Exploring a nanobody interface on a BrnT family toxin

The surface we are looking at is a stretch of beta sheet, with its neighbouring loops and a little of one helix, on a BrnT family toxin from Gammaproteobacteria. It is rich in acidic side chains, with aromatic and aliphatic ones lying among them, and the binder that covers it is a nanobody.

Here is the target sequence: MKVEYDESKNQRNIEARGLPFTLVDRFDFDGALEVEQLVKGERRYFALGHIEGRLHVLVYTLRGDAVRVTSLRKANKREVRKYGAFCES

And here is the starting nanobody: EVQLVESGGGLVKPGGSLRLSCAASGFTISDYTMAWFRQAPGKEREFVSAIKRRGITIYARSVKGRFTISRDNAKNSLYLQMNSLRAEDTAVYYCAASSKPPLIFIEGLYGYWGQGTLVTVSS

This is the structural model for those sequences.
Amino acid sequence: MKVEYDESKNQRNIEARGLPFTLVDRFDFDGALEVEQLVKGERRYFALGHIEGRLHVLVYTLRGDAVRVTSLRKANKREVRKYGAFCES
Amino acid sequence: EVQLVESGGGLVKPGGSLRLSCAASGFTISDYTMAWFRQAPGKEREFVSAIKRRGITIYARSVKGRFTISRDNAKNSLYLQMNSLRAEDTAVYYCAASSKPPLIFIEGLYGYWGQGTLVTVSS
């Protein structure tokens, strides 16, 4: 899996959240809930899934077969509950 | 030998419903990410829906709320229930399978494909 990102956004995310975008290499896509969005003609993906046992939200786009990371953060309480309810179904 | 065979396509009026089936042989579908893609005339093939190995379902924005993907592991079959059909849903629909789960939206990562079944939505 190829991973791309804007280094300035990555540095801001490290500073604000302590989450380098390289953590996406450890993101569990197989277990993720995903939503496709269309923003100004470009497909954007919102993914709720685990990194090292902790639920995160990843926002990404696709460039060919590469994942371009635009945002990464820990999931909030509502998102944790949504994920738990889906897994129980 | 791996085989995916789609069925259930046909002609339907706008607002109507169809159920597509995909019979799989040569592998156990619950071990794979299963997906539907579609290709309208003159357009690139596009993602419609997937069901991941753990049962998580994902939909393209254009079909969410109208289409439902499901599988029957006992029959080794994948389904797509299509409701509230529109003219823009007219396409050949393909069943696909991948053992490599992470990027469900990229058709090039699916190793097995059916031959397709035509859905026409027209007055």

Every structure and effect we discuss is a prediction, with no binding measurement behind it. Residues are numbered sequentially along each chain, not by an antibody scheme.

At the start, the binder's CDR2 faces an acidic patch. Its K52 forms a salt bridge with target E34, its R53 forms another with target D30, and its I56 and I58 pack alongside. From CDR3, P102, L103, F105 and I106 supply nonpolar contacts. Each variant makes one edit to the binder and is compared with the template, meaning the best design so far.

We begin with F105→H in CDR3, where the phenylalanine rests against target E34 and Y45. The modelled interface deteriorates sharply, and we keep the template. The variant cannot be placed reliably on the target, so there are no new contacts to read. Histidine may be too small and polar to stand in for the phenyl ring.

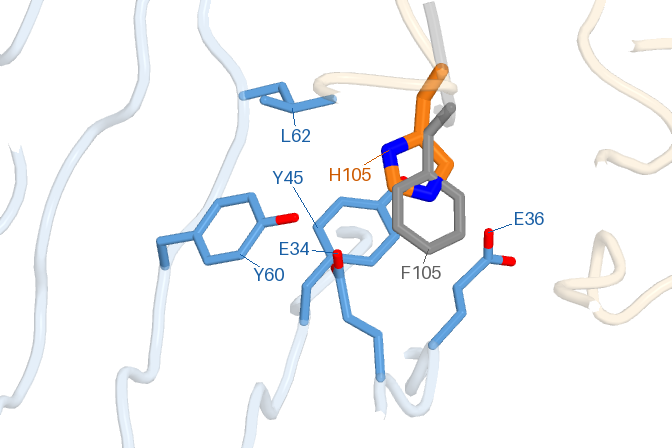
The F105→H edit, with the old side chain in gray, the new one in orange, and target E34, E36, Y45, Y60 and L62 in blue. In every panel, a dashed line is a polar contact in that particular model; a bond that most other predictions lack is treated as absent in the text.

Nearby, P102→Y replaces a proline that touches target F29. This edit is expected to enhance affinity, and the variant becomes the template. The tyrosine reaches target M1 as well as F29, so its larger ring probably covers more of this nonpolar patch. Elsewhere, binder R53 settles against target D30, while binder I106 leaves target D65.

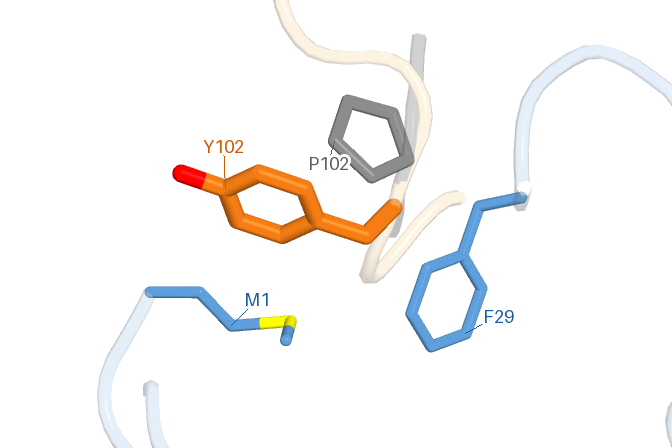
P102→Y beside target M1 and F29.

With Y102 in place, we take I106→T, at an isoleucine lying against target L62. Predicted affinity hardly moves, so the template stands. The threonine only grazes L62, which suggests that the isoleucine's packing is worth little in this setting.

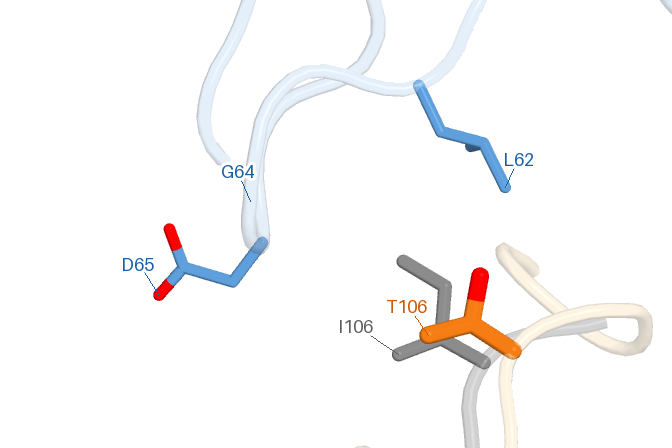
I106→T with target L62, G64 and D65.

Now consider F105→R, which puts a positive charge in place of the ring touching target E34 and Y45. It is expected to reduce affinity greatly, and F105 stays. The arginine does form a salt bridge with E34 and still touches Y45, although binder I58 loses target L33. Apparently, even on an acidic surface, a charge pair need not repay the loss of a well-seated ring.

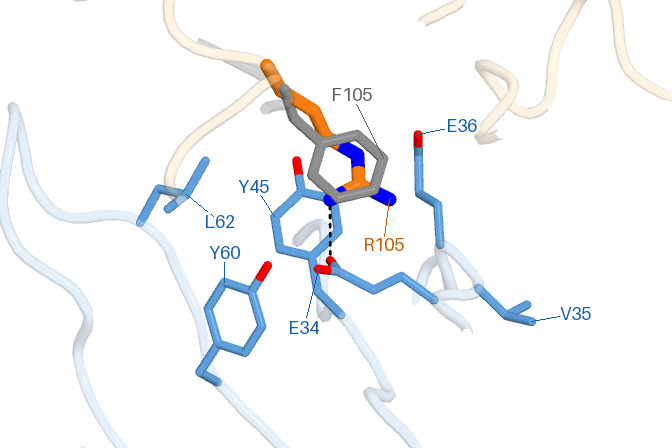
F105→R among target E34, V35, E36 and Y45.

L103→G removes a CDR3 side chain that, in the current template, touches target D65 and V67. The modelled interface improves, and we carry the glycine forward. Its backbone makes a hydrogen bond to target Y60, while binder Y102 gains contact with target V67 and a hydrogen bond to the backbone of target D65. Binder K52 also packs against target E34, though target D30 loses a salt bridge with binder R54 and a contact with binder P101. A plausible reading is that the small, flexible glycine lets the loop settle closer and makes room for the tyrosine.

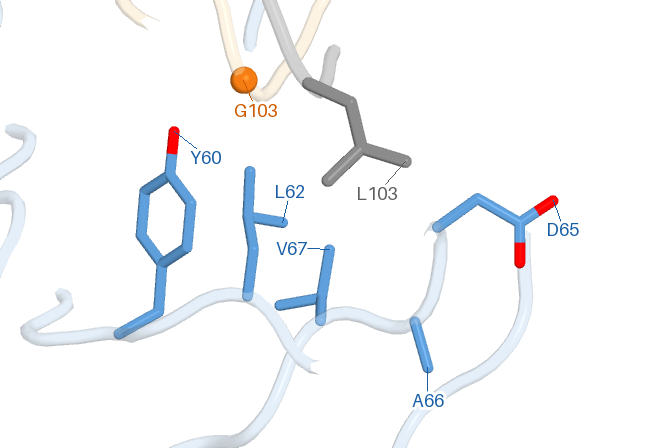
L103→G near target Y60, L62, D65 and V67.

Over in CDR2, T57→K changes a threonine that just brushes target F86. The modelled interface is about as good as before, and the edit is not kept. Lysine makes the same glancing contact, probably because this position lies at the rim of the site.

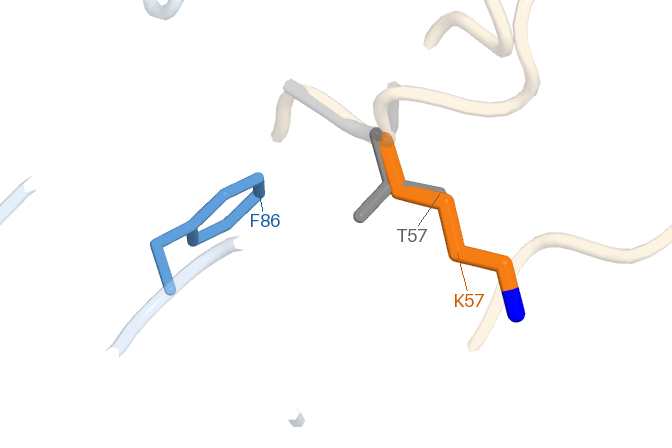
T57→K next to target F86.

K52→Y changes the CDR2 lysine that hydrogen-bonds to the backbone of target F29 and A32, lies against D30 and E34, and pairs with the charge of E34. We expect this to reduce affinity severely, so K52 remains. No dependable binding pose emerges. The likely difficulty is that a bulky, neutral tyrosine cannot replace an ammonium group serving both backbone carbonyls and a carboxylate.

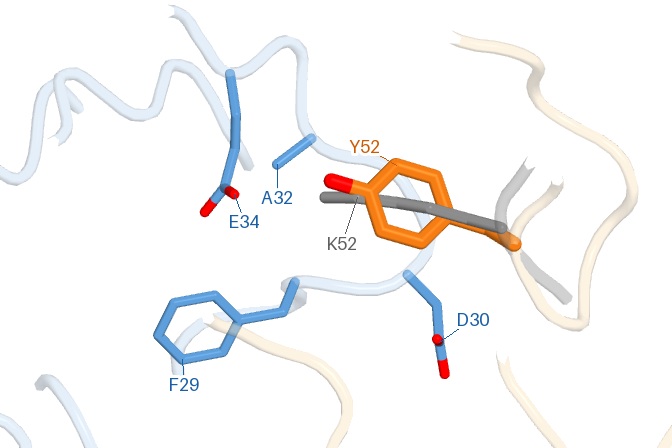
K52→Y with target F29, D30, A32 and E34.

Y102→P brings the starting proline back, now beside G103. The outgoing tyrosine touches target M1, F29, L62 and V67 and bonds to the backbone of D65. The modelled interface deteriorates, and the template keeps its tyrosine. Proline holds only F29 and V67. The bond from binder G103 to target Y60 also goes, as does the packing of binder R54 on target D30 and binder I106 on target Y45. Perhaps proline both covers less surface and keeps the loop from adjusting.

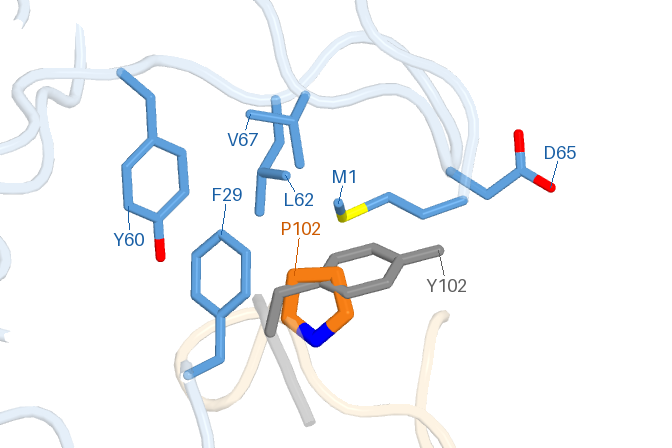
Y102→P among target M1, F29, Y60, L62, D65 and V67.

F105→N places a small amide where the ring now spans target E34, V35, E36 and Y45. Here the modelled interface deteriorates greatly, and we set the variant aside. Asparagine hydrogen-bonds to E36 and Y45 and still leans on Y45, and binder Y102 gains target Y60. However, binder K52, I58 and L109 lose their packing on target E34, L33 and D65, respectively. The new hydrogen bonds seem a poor exchange for broad nonpolar contact.

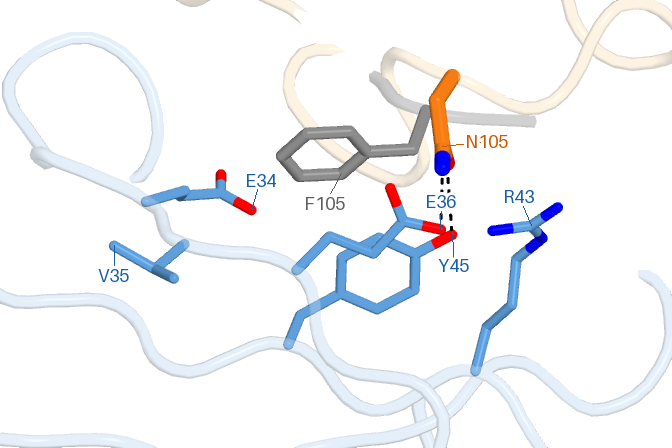
F105→N beside target E34, V35, E36, R43 and Y45.

We also try F105→R on this G103 template, replacing the same ring across target E34 to E36 and Y45. The edit is again expected to reduce affinity by a wide margin, leaving the template as it is. This time arginine bonds to the backbone of E34 and rests on E36, while binder K52 stops packing against E34. Neither arrangement of the arginine appears to supply the flat hydrophobic face of phenylalanine.

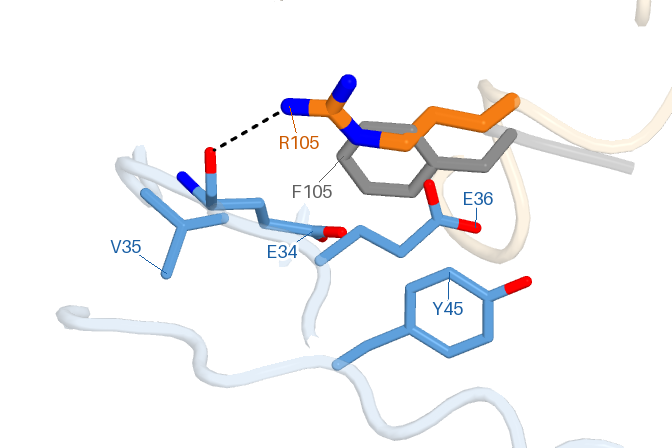
F105→R with target E34, V35, E36 and Y45.

Back in CDR2, R54→T replaces an arginine that forms a salt bridge with target D28 and touches D30. Expected affinity is essentially unchanged, and we retain R54. Threonine keeps the D30 contact and adds a hydrogen bond to its backbone, while binder K52 loses its packing on target E34. The new bond may offset the losses, or the salt bridge may simply contribute little.

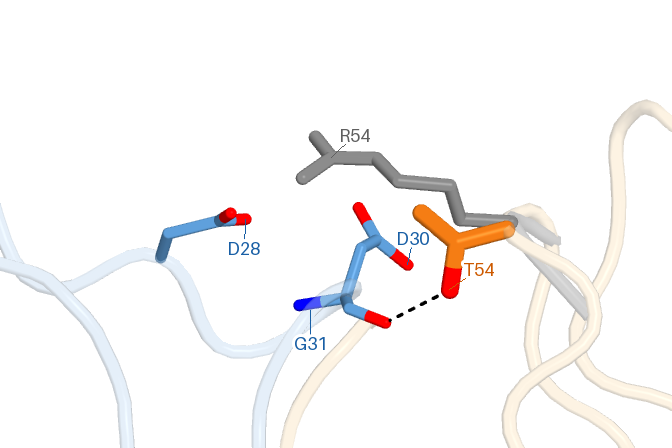
R54→T near target D28, D30 and G31.

Y102→G takes away the side chain that lies on target M1, F29, L62 and V67 and bonds to the D65 backbone. The modelled interface holds roughly level, and Y102 stays in the template. Glycine scarcely reaches M1 and F29, but the nanobody shifts its pose. Its framework E46 gains a salt bridge with target R43, its R61 a backbone hydrogen bond to target E36, and its I106 a contact with target D65. In exchange, binder G103 loses its bond to target Y60, and binder K52 and P101 lose some packing. Glycine may allow a compensating rearrangement that rigid proline does not.

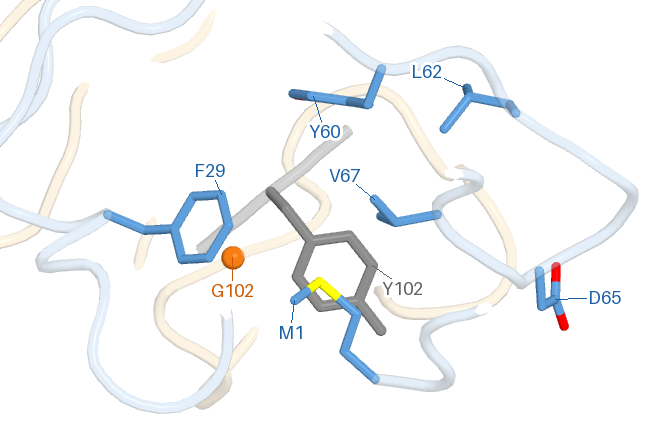
Y102→G with target M1, F29, Y60, L62, D65 and V67.

T57→V swaps a hydroxyl for a methyl on the residue that skims target F86. There is no appreciable change in predicted affinity, so the threonine stays. Valine does pack against F86, but with threonine, lysine and valine faring alike, that contact seems to matter little.

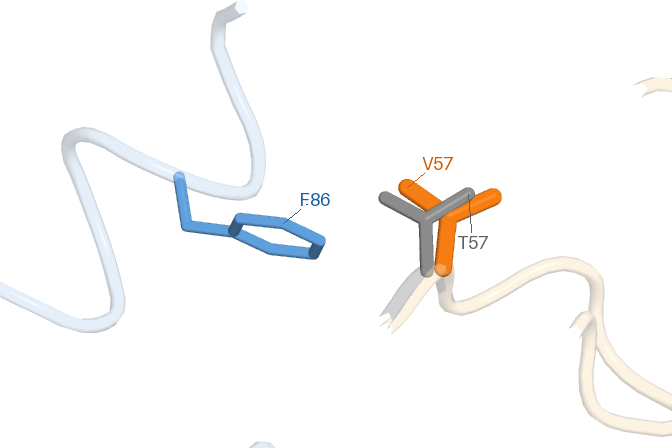
T57→V beside target F86.

We return to I106→T, with the isoleucine now touching both target Y45 and L62. The edit is expected to enhance affinity, and it enters the template. Threonine maintains the L62 contact and hydrogen-bonds to Y45, while binder L109 lets go of target D65. The same edit is neutral on the earlier template, which differs only in having L103. So G103 probably positions the loop where the threonine can find a polar partner.

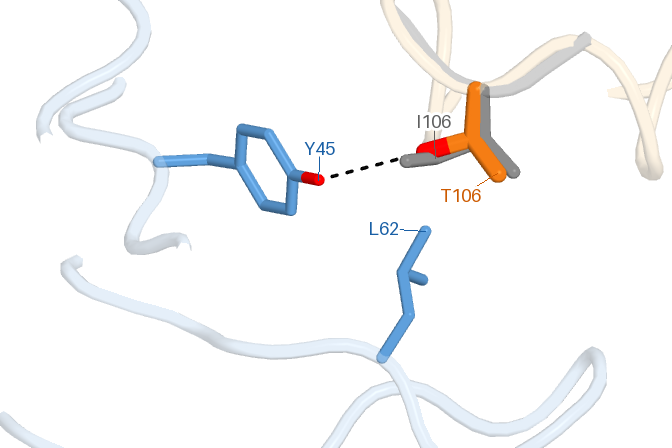
I106→T with target Y45 and L62.

K100→I, also in CDR3, replaces a lysine in faint contact with target D65. The modelled interface neither improves nor deteriorates noticeably, and the template is unchanged. Isoleucine finds no consistent contact with the target, although binder Y102 and L109 now pack against D65. The lysine's charge appears to add little from this peripheral position.

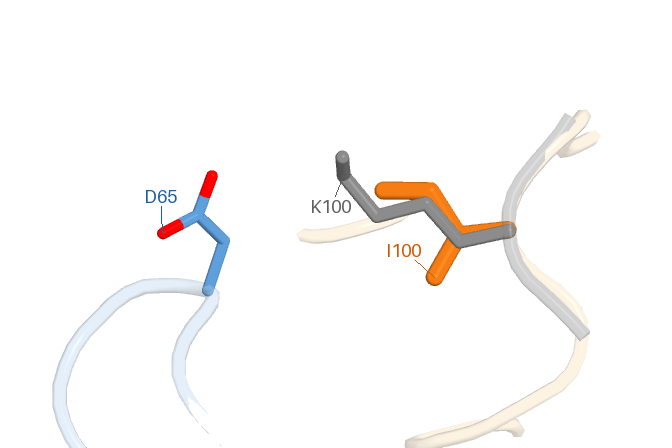
K100→I and target D65.

In CDR2, I56→L moves the branch point of a side chain resting on target G31 and F86. Affinity is predicted to stay much the same, and we keep I56. Leucine preserves both contacts and adds target A32, so either aliphatic shape seems adequate here.

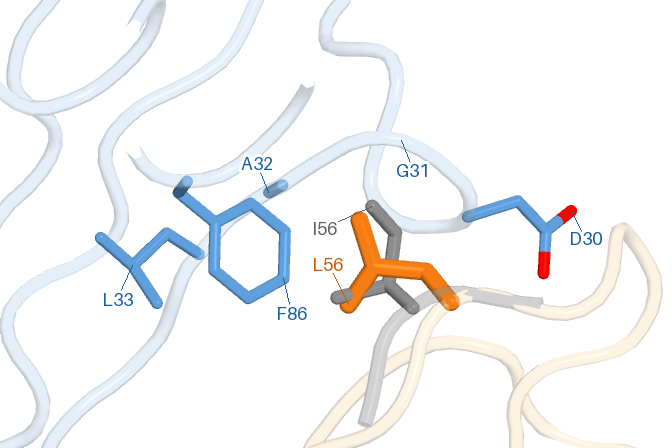
I56→L near target G31, A32 and F86.

The best design overall carries P102→Y, L103→G and I106→T, which together are expected to enhance affinity greatly over the start, and its interface is predicted with confidence.

Its sequence is: EVQLVESGGGLVKPGGSLRLSCAASGFTISDYTMAWFRQAPGKEREFVSAIKRRGITIYARSVKGRFTISRDNAKNSLYLQMNSLRAEDTAVYYCAASSKPYGIFTEGLYGYWGQGTLVTVSS

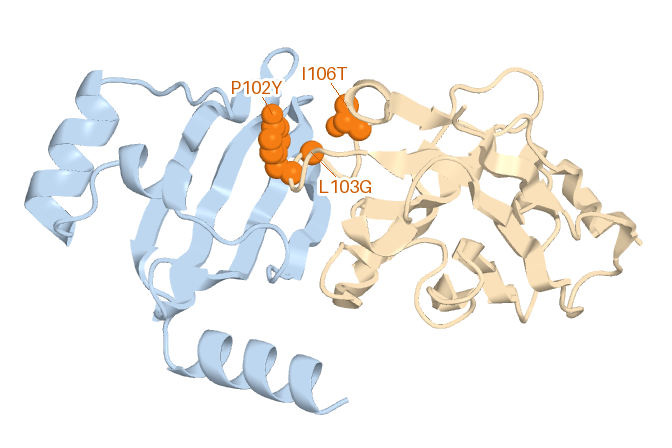
The whole final complex, with the target in pale blue, the binder in pale orange, and the side chains that differ from the start as orange spheres.

So what does this target want from a binder? The predictions favor two anchors above all: a lysine at binder position 52, meeting target E34 and the backbone of F29 and A32, and a phenylalanine at binder position 105, lying across target E34 to E36 and Y45. In the surrounding CDR3 they favor glycine at 103, whose backbone reaches target Y60, and, given that glycine, threonine at 106 to bond with target Y45. Tyrosine at binder position 102 covers the nonpolar patch around target M1, F29 and V67, though glycine does about as well in a shifted pose.

Binder positions 54, 56, 57 and 100 tolerate the edits tried, while binder R53 and I58 make contacts whose importance is untested. The predictions argue against proline at 102, leucine at 103, tyrosine at 52, and the polar or charged replacements at 105, even those that make a new salt bridge or hydrogen bond to this acidic surface.